The target was the archaeal protein GrpE: MSEDSPEEETVEVTVEEPEVEPEPVDPLTEALQRAETAEKEIAYKEADLQNARKRFAQDRADLVRYGAQHLARRMISVLLDVERGLSTTGDDDGPAAGALRLLHDRLIAELKAAGVVRIEAKGHAFDPSKMEAITTVPASDEHPAGQVIEELEAGFMLHDRVLQASRVVVAA

The starting design was a minibinder of 83 residues: GEVREARFDGRTVRAVQRGDYGLIVLQFPPADDADELIEEAARFLRSRGYEVSPLPRMREAVIKRRDGSPLTAEDIARELARR

This is the structural model for those sequences.
């Protein structure tokens, strides 16, 4: 069965001897092709714009939620200084000690209102994502292995982000 | 908890017993060279056979015996006085 390519009109169409520069079809067909390309480009740009708007909204939400994190870390340092001052005044009920207690309570309340809360460490299971074990003591029936025995330095969260890990003593 | 004071390198340092686990916390006074003082105390106590974990932000250091046996604030104050 021989090929009919040399003798058939369909095989001998322009494909067999292609021209170097094909001639234009006609102006209407070319204009319609340009319009279709432009419509596809508009659709792509609209999709890109929607994606950019979604990203911007997410970035804005993150800035609102976490924008105070650096100030919060600095305020935690102040809070811890106040706590140290309170530990040295003992049961002193003078006006200076009373003022320091009020400042402490106010700092905690303001930090909590901003979403900054203390990590619950003592008596809880050690969690290395939120805590740092400074040293260990032997485990016992009262303090199973992996339990936080003592909080040496308080840790804090801003919403679900760790601002400062607790530094703790763990039973091992 | 029990508290004892000691002199170390010309400064007053407090040894505080934390909890009933035999942990001693050294508390250092505020000073421009507090980090250096903490490091020197740690080096000295380590040479005497203790485990020392510094907490520079708190100006403190946690002390325990390497064998885990109980410590008292008096034990550490006595050690520091030997320097």
């Amino acid at each position: 069965m021989s090929e009919d390519s040399p003798e058939e009109e369909t095989v001998e169409v322009t494909v067999e001897e292609p021209e170097v520069e094909p001639e234009p079809v006609d102006p209407l067909t070319e204009a319609l092709q340009r319009a279709e390309t432009a419509e596809k480009e508009i659709a792509y740009k609209e999709a890109d714009l929607q994606n950019a708007r979604k990203r911007f909204a997410q970035d804005r939400a993150d800035l609102v939620r976490y924008g105070a994190q650096h100030l919060a870390r600095r305020m935690i340092s102040v809070l811890l200084d106040v706590e140290r001052g309170l530990s040295t005044t003992g049961d002193d009920d003078g006006p200076a000690a009373g003022a320091l207690r009020l400042l402490h309570d106010r700092l905690i309340a303001e930090l909590k209102a901003a979403g900054v809360v203390r990590i619950e460490a003592k008596g809880h299971a050690f969690d290395p994502s939120k805590m740092e074990a400074i040293t260990t003591v032997p485990a016992s029936d009262e303090h199973p292995a992996g339990q936080v025995i003592e909080e040496l330095e308080a840790g804090f969260m801003l919403h679900d982000r760790v601002l400062q890990a607790s530094r703790v003593v763990v039973a091992a | 908890g029990e508290v004892r004071e000691a002199r170390f390198d010309g400064r007053t340092v407090r040894a505080v017993q934390r909890g009933d686990y035999g942990l001693i916390v050294l508390q250092f006074p505020p000073a421009d060279d507090a980090d250096e003082l903490i490091e020197e105390a740690a080096r000295f106590l380590r040479s005497r056979g203790y485990e020392v974990s510094p907490l520079p932000r708190m100006r403190e250091a946690v002390i325990k015996r390497r064998d885990g046996s109980p410590l008292t604030a008096e034990d550490i104050a006595r050690e520091l006085a030997r320097r």

The site spanned a helical stretch of GrpE around D81 and R84 and a set of strands bearing T135, V137, E150, L152, E153 and V169, with I134 in an adjoining loop. The binder met it with loop and strand residues. Below, residues numbered 76 or higher are the target's, and the rest are the binder's. All complexes were modelled, so the binding outcomes drawn from them are predictions rather than measurements. Each mutant was made from the running best, compared with it, and carried forward only if superior.

The first mutant was F28L/R57E. F28 grazed R84, while R57 formed a salt bridge with E153 and a hydrogen bond to Q164. The mutant was predicted to bind worse. Neither new residue held a steady contact, and a glutamate at 57 was probably repelled by E153.

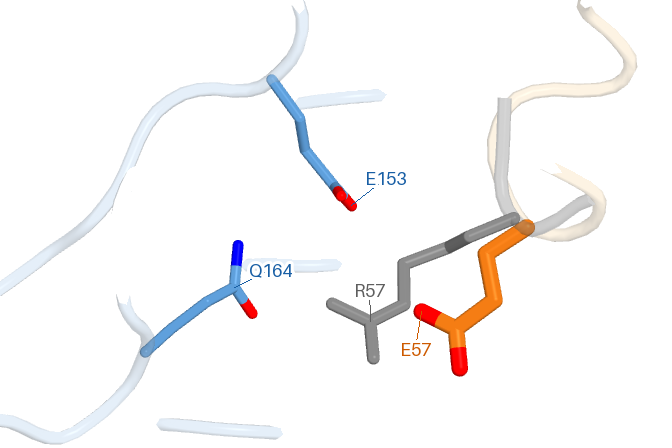
R57E beside target E153 and Q164, with the old side chain in gray, the new one in orange and the target's residues in blue. In every panel, a dashed line is a polar contact in that particular model; the text goes by what most predictions agree on, which may be fewer bonds.

A15P/R66A changed a strand residue and a loop residue, neither in steady contact with GrpE. The score was essentially unchanged. The replacements also stayed off the interface, and losing the backbone hydrogen bond from M58 to R84 carried no evident cost.

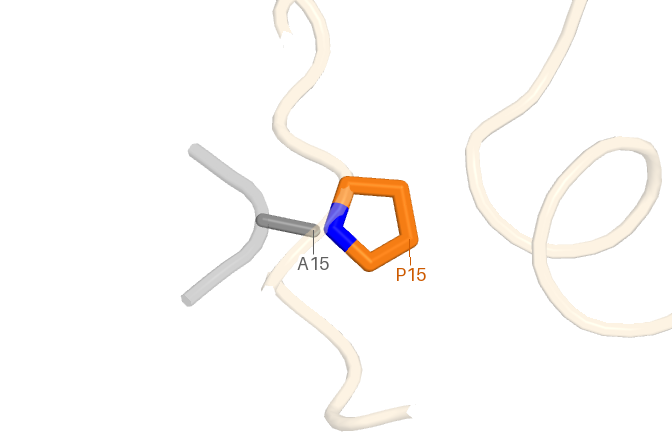
A15P, with no target residue near enough to be drawn.

In F28Y/L55F, the edit at 28 was paired with one at a loop leucine lying against I134 and L152. The modelled interaction got far weaker. Y28 found no steady partner, and F55 kept L152 but lost I134, suggesting that a rigid ring fitted this hydrophobic patch less well than leucine.

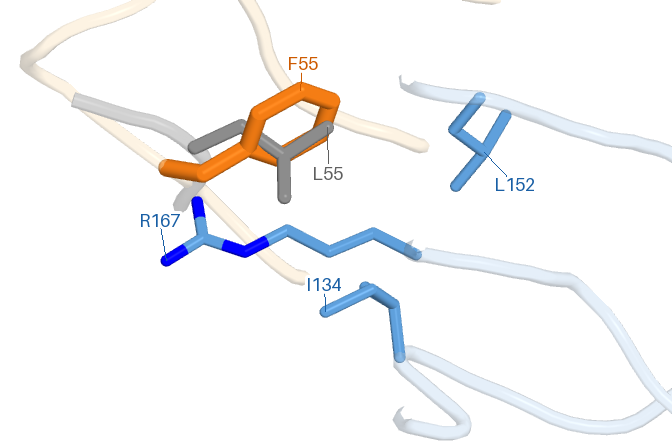
L55F with target I134, L152 and R167.

Y21N/K64R replaced a tyrosine resting on V137, H143 and I149, and a lysine hydrogen-bonded to T135 and the T136 backbone. This mutant was inferior by the score. N21 reached only V137 and R64 bonded only to T135, so lost packing and the missing backbone bond may both have contributed.

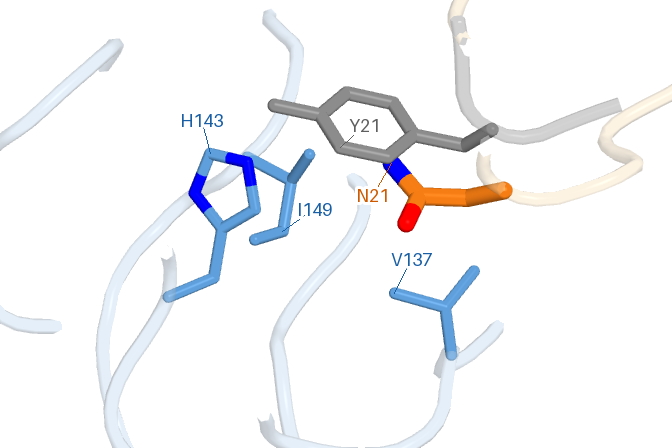
Y21N with target V137, H143 and I149.

S53A/R57L altered a strand serine that skimmed I134 and T135, along with the arginine paired with E153. Predicted binding was worse. A53 settled against I134, and L57 lay on E153 and made backbone hydrogen bonds to it and R84. These gains apparently did not make up for the arginine's salt bridge and its bond to Q164.

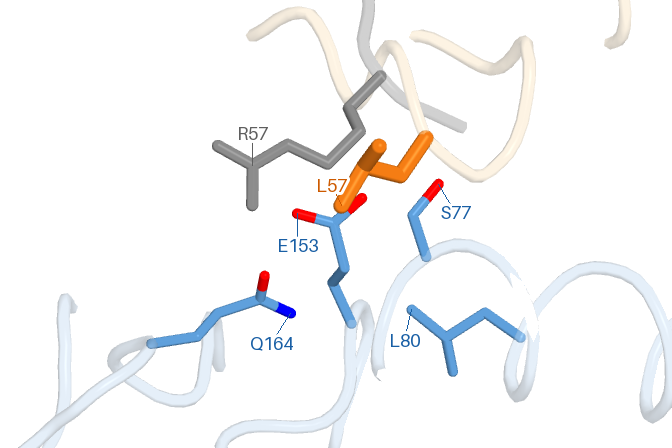
R57L with target S77, L80, E153 and Q164.

S53N/R59Y changed the same serine and a loop arginine that sat near the like-charged R84. The mutant was predicted to bind better and became the running best. N53 packed against I134 and Y59 against R84, which also gained contacts from P30 and the F28 backbone, while E51 bonded to T135. Relief of charge repulsion was a plausible cause, although the edits were not tested apart.

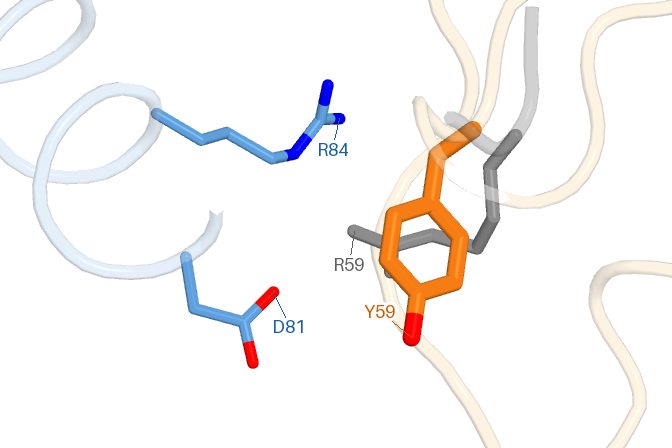
R59Y with target D81 and R84.

E51Q/R57G substituted the glutamate bonded to T135 and the arginine engaging E153 and Q164. The mutant was far inferior by the score. Q51 only brushed T135, G57 only brushed R84, and F28 and P30 let go of R84. Glycine removed the side-chain interactions and may also have loosened the loop.

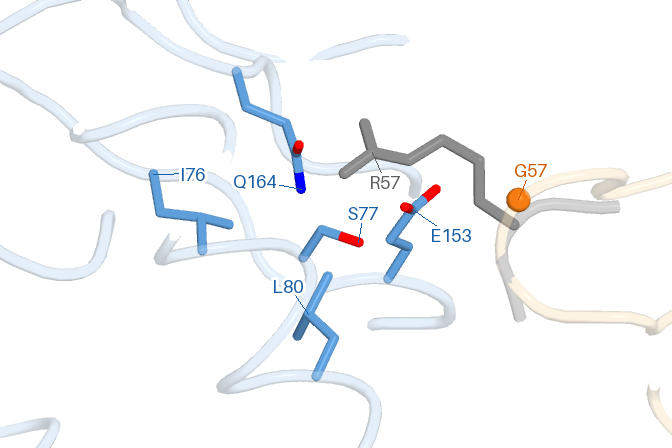
R57G with target L80, E153 and Q164.

L23V/F28Y edited a strand leucine touching V169 and the phenylalanine whose backbone bonded to R84. The modelled interaction stayed about as strong. Y28 now lay along R84, G85 and T88, but V23 had no steady contact, and several other contacts shifted. Gains and losses may have cancelled.

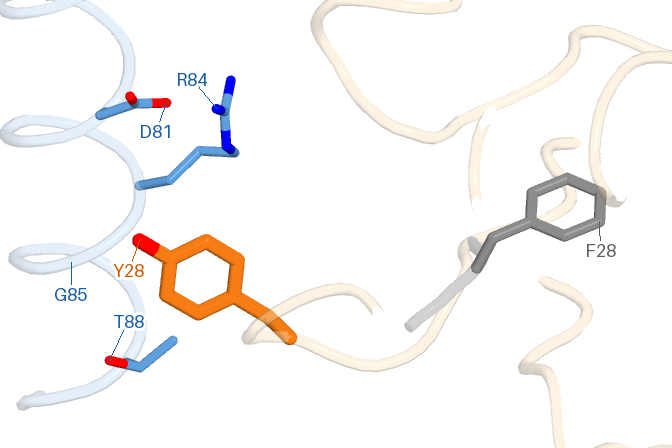
F28Y with target R84, G85 and T88, the old binder overlaid on the new pose.

F28Y/E60K combined the same edit at 28 with one at a strand glutamate on the fringe of R84 and L152. The modelled interaction got stronger, and both edits were carried forward. Y28 again covered R84, G85 and T88, while K60 rested on L152 and hydrogen-bonded to its backbone. At the other end of the site, D20 gained V137 and P138, and Y21 traded I149 for V169. Since F28Y had brought no gain in its earlier pairings, the benefit probably depended on having K60 as well.

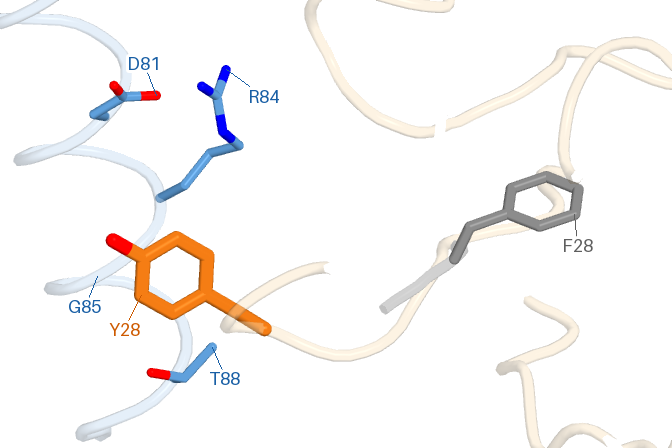
F28Y with target D81, R84, G85 and T88, the old binder superposed on the new pose.

V16I/D20T changed a valine away from the interface and the aspartate lying on V137 and P138. Predicted binding was about the same. I16 made no steady contact, T20 only skimmed those partners, and V62 picked up T135. Close packing at 20 seemed dispensable.

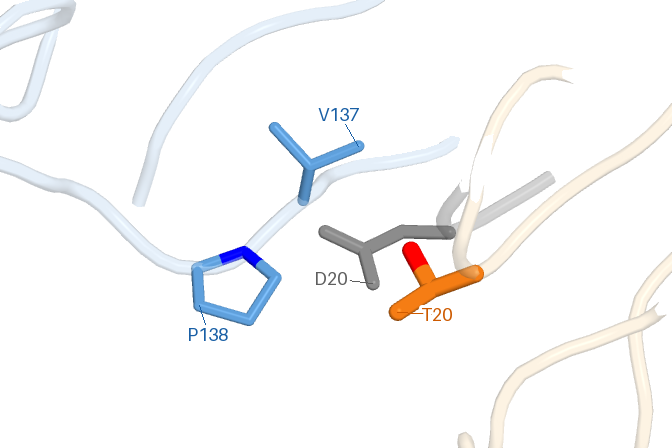
D20T with target V137 and P138.

D20F/M58Y/K64S altered that aspartate, a methionine against E153, and the lysine bonded to T135 and T136. The mutant was predicted to bind worse. F20 retained the aspartate's contacts and Y58 added L80, but S64 made no hydrogen bonds. The clearest loss was thus at 64, where serine was probably too short.

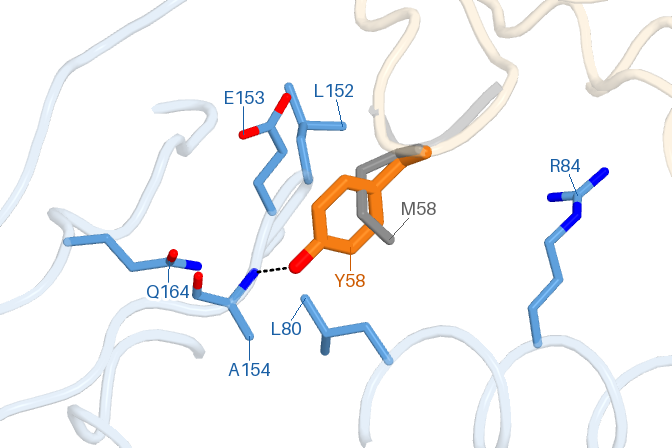
M58Y with target L80, R84, L152 and E153.

E5R/D20T reversed a charge that had no steady target contact and again replaced the aspartate on V137 and P138. The mutant was level with the running best by the score. R5 stayed clear of GrpE and T20 again touched only lightly, supporting the view that position 20 was tolerant.

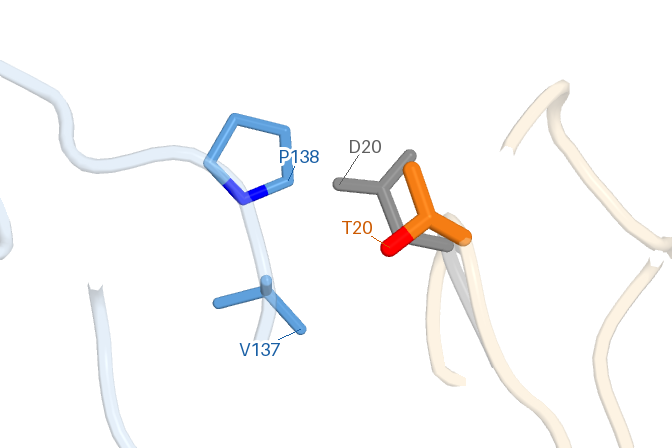
D20T alongside target V137 and P138.

Y21F/L23V/P54L involved three binder residues: Y21 lay on V137 and V169 and hydrogen-bonded to E150, L23 by now only grazed E150 and L152, and P54 had no steady contact. The modelled interaction hardly changed. F21 packed against all of the tyrosine's partners, while V23 and L54 contributed little or no contact. Together with the asparagine mutant, this suggested that the ring at 21 mattered more than its hydroxyl.

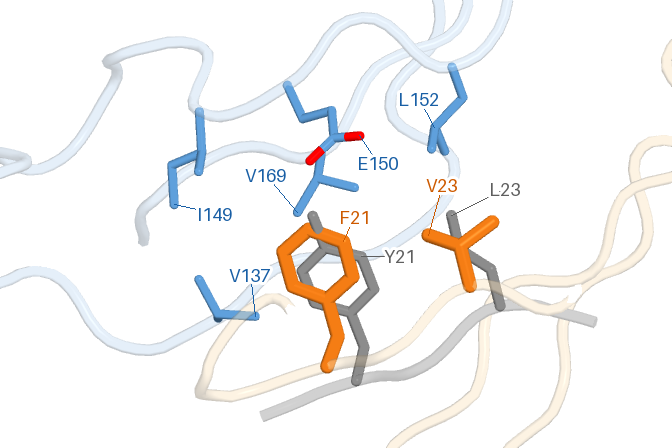
Y21F and L23V with target V137, E150, L152 and V169.

Y28F/E51R/R57S replaced the tyrosine on the helix, a glutamate now just brushing T135, and the arginine salt-bridged to E153. Predicted binding was far worse. F28 and R51 had no steady contacts, S57 scarcely reached E153 and R167, and Y21 moved back toward H143 and I149. Losing the helix packing and the salt bridge together probably accounted for the drop.

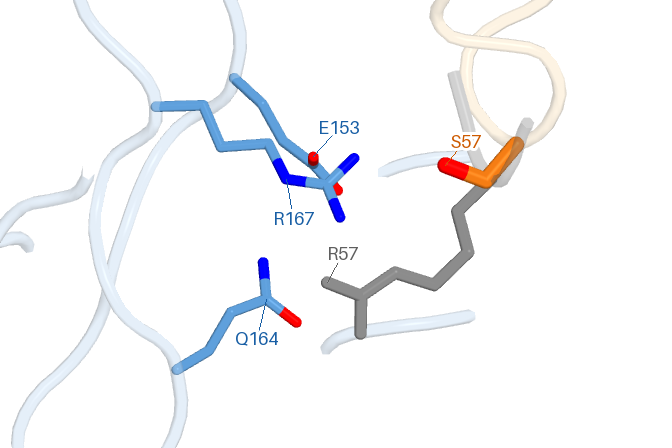
R57S with target E153, Q164 and R167.

P54I/M58R/Y59E changed the non-contacting proline, the methionine on E153 and the tyrosine on R84. This mutant was superior by the score and became the running best. I54 stayed off the target and R58 only grazed E153, but E59 formed a salt bridge with R84, despite lying near the acidic D81. R57 switched its salt bridge from E153 to D81, and the Q27 backbone bonded to R84. Complementary charges facing the helix were the likeliest explanation, though no edit was isolated.

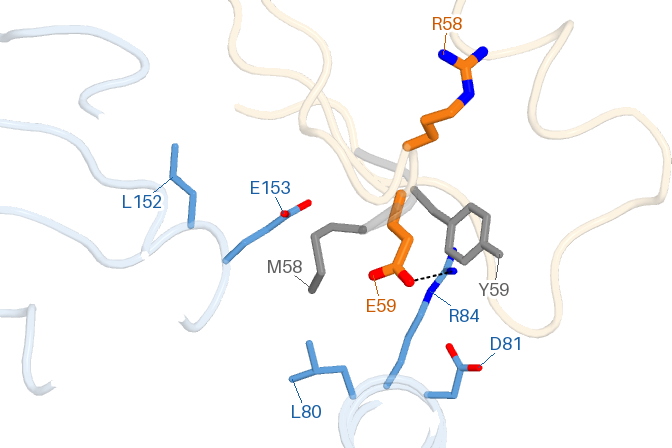
Y59E and M58R with target D81, R84 and E153.

R18F/E59I exchanged two salt-bridging residues, partnered with E150 and R84 respectively, for hydrophobic ones. The modelled interaction became much weaker. F18 lay on E150 and L152, and I59 on R84, but both bridges were gone, as was the bond from Y21 to E150. Nonpolar contact appeared a poor substitute for charge pairing here.

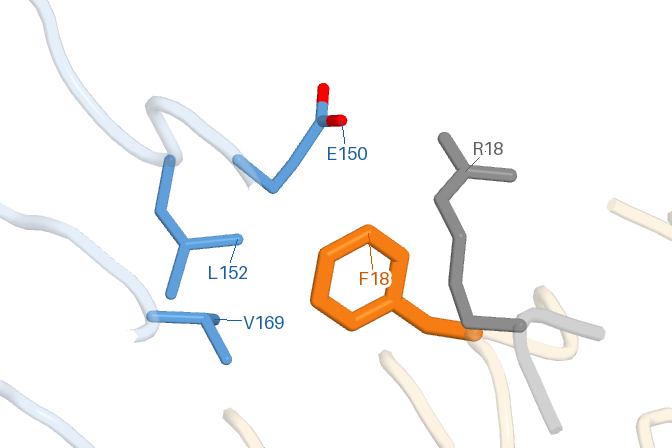
R18F with target E150, L152 and V169.

N53D/R57Y edited the asparagine on I134 and the arginine that bridged to D81 while lying against L80 and E153. The mutant was predicted to bind far worse. Y57 preserved that packing and the backbone bond to E153, and even added a hydrogen bond to Q164, but could not form the salt bridge. D53 pulled away from I134, perhaps because a carboxylate is costly to bury against a hydrophobic side chain.

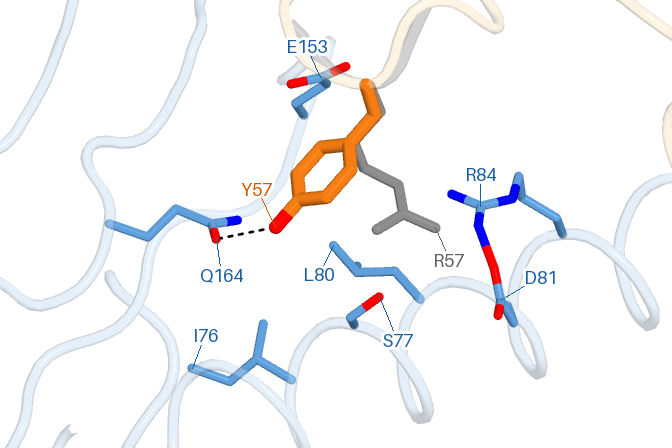
R57Y with target L80, D81, E153 and Q164.

E59R/E74D reversed the charge paired with R84 and shortened a helical glutamate that had no steady contact. By the score, the mutant was greatly inferior. D74 remained off the interface. R59 gained a salt bridge with D81 but placed a positive charge beside R84, and R57 lost its backbone bond to E153. As in the starting design, arginine at 59 probably suffered from repulsion by R84.

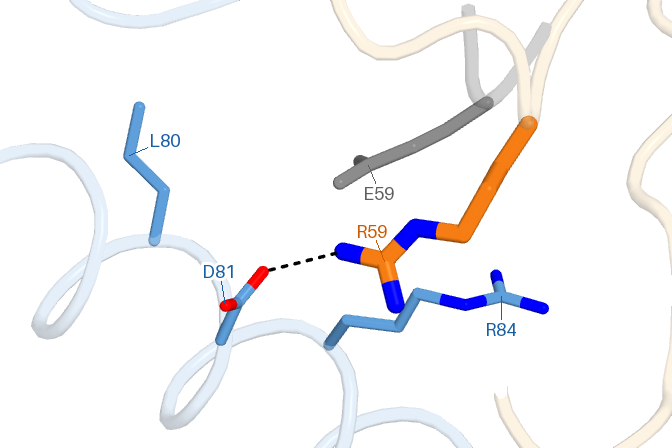
E59R with target L80, D81 and R84.

The overall best design was therefore the P54I/M58R/Y59E mutant, which differed from the start by F28Y/S53N/P54I/M58R/R59E/E60K. It was predicted to bind far better than the starting design, and its interface was modelled with confidence.

Its sequence was: GEVREARFDGRTVRAVQRGDYGLIVLQYPPADDADELIEEAARFLRSRGYEVNILPRREKAVIKRRDGSPLTAEDIARELARR

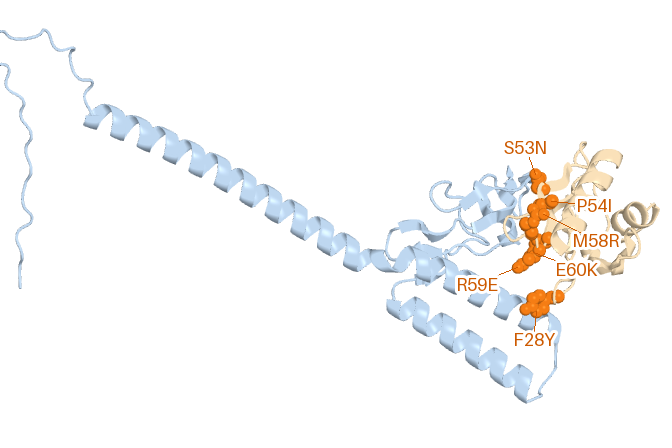
The whole final complex, with the target in pale blue, the binder in pale orange and the side chains that differ from the start as orange spheres.

Because the edits always came in groups, the preferences at single positions remained inferences. At the GrpE helix, the predictions favored complementary charges: arginine at binder position 57, within reach of D81 or E153, and glutamate at 59, opposite R84. Tyrosine at 28 could add packing along R84, G85 and T88. On the strands and adjoining loop, they favored an aromatic ring at 21 over V137 and V169, leucine at 55 on I134 and L152, and a neutral residue such as asparagine at 53 against I134. Long basic side chains suited the polar groups there, with R18 pairing with E150, K60 bonding to the L152 backbone, and K64 bonding to T135 and the T136 backbone. Positions 20, 23 and 54 appeared more tolerant. The predictions argued against every tested replacement of R57 or K64, a positive charge at 59, a ring at 55, a small polar residue at 21, and trading salt bridges for hydrophobic contact.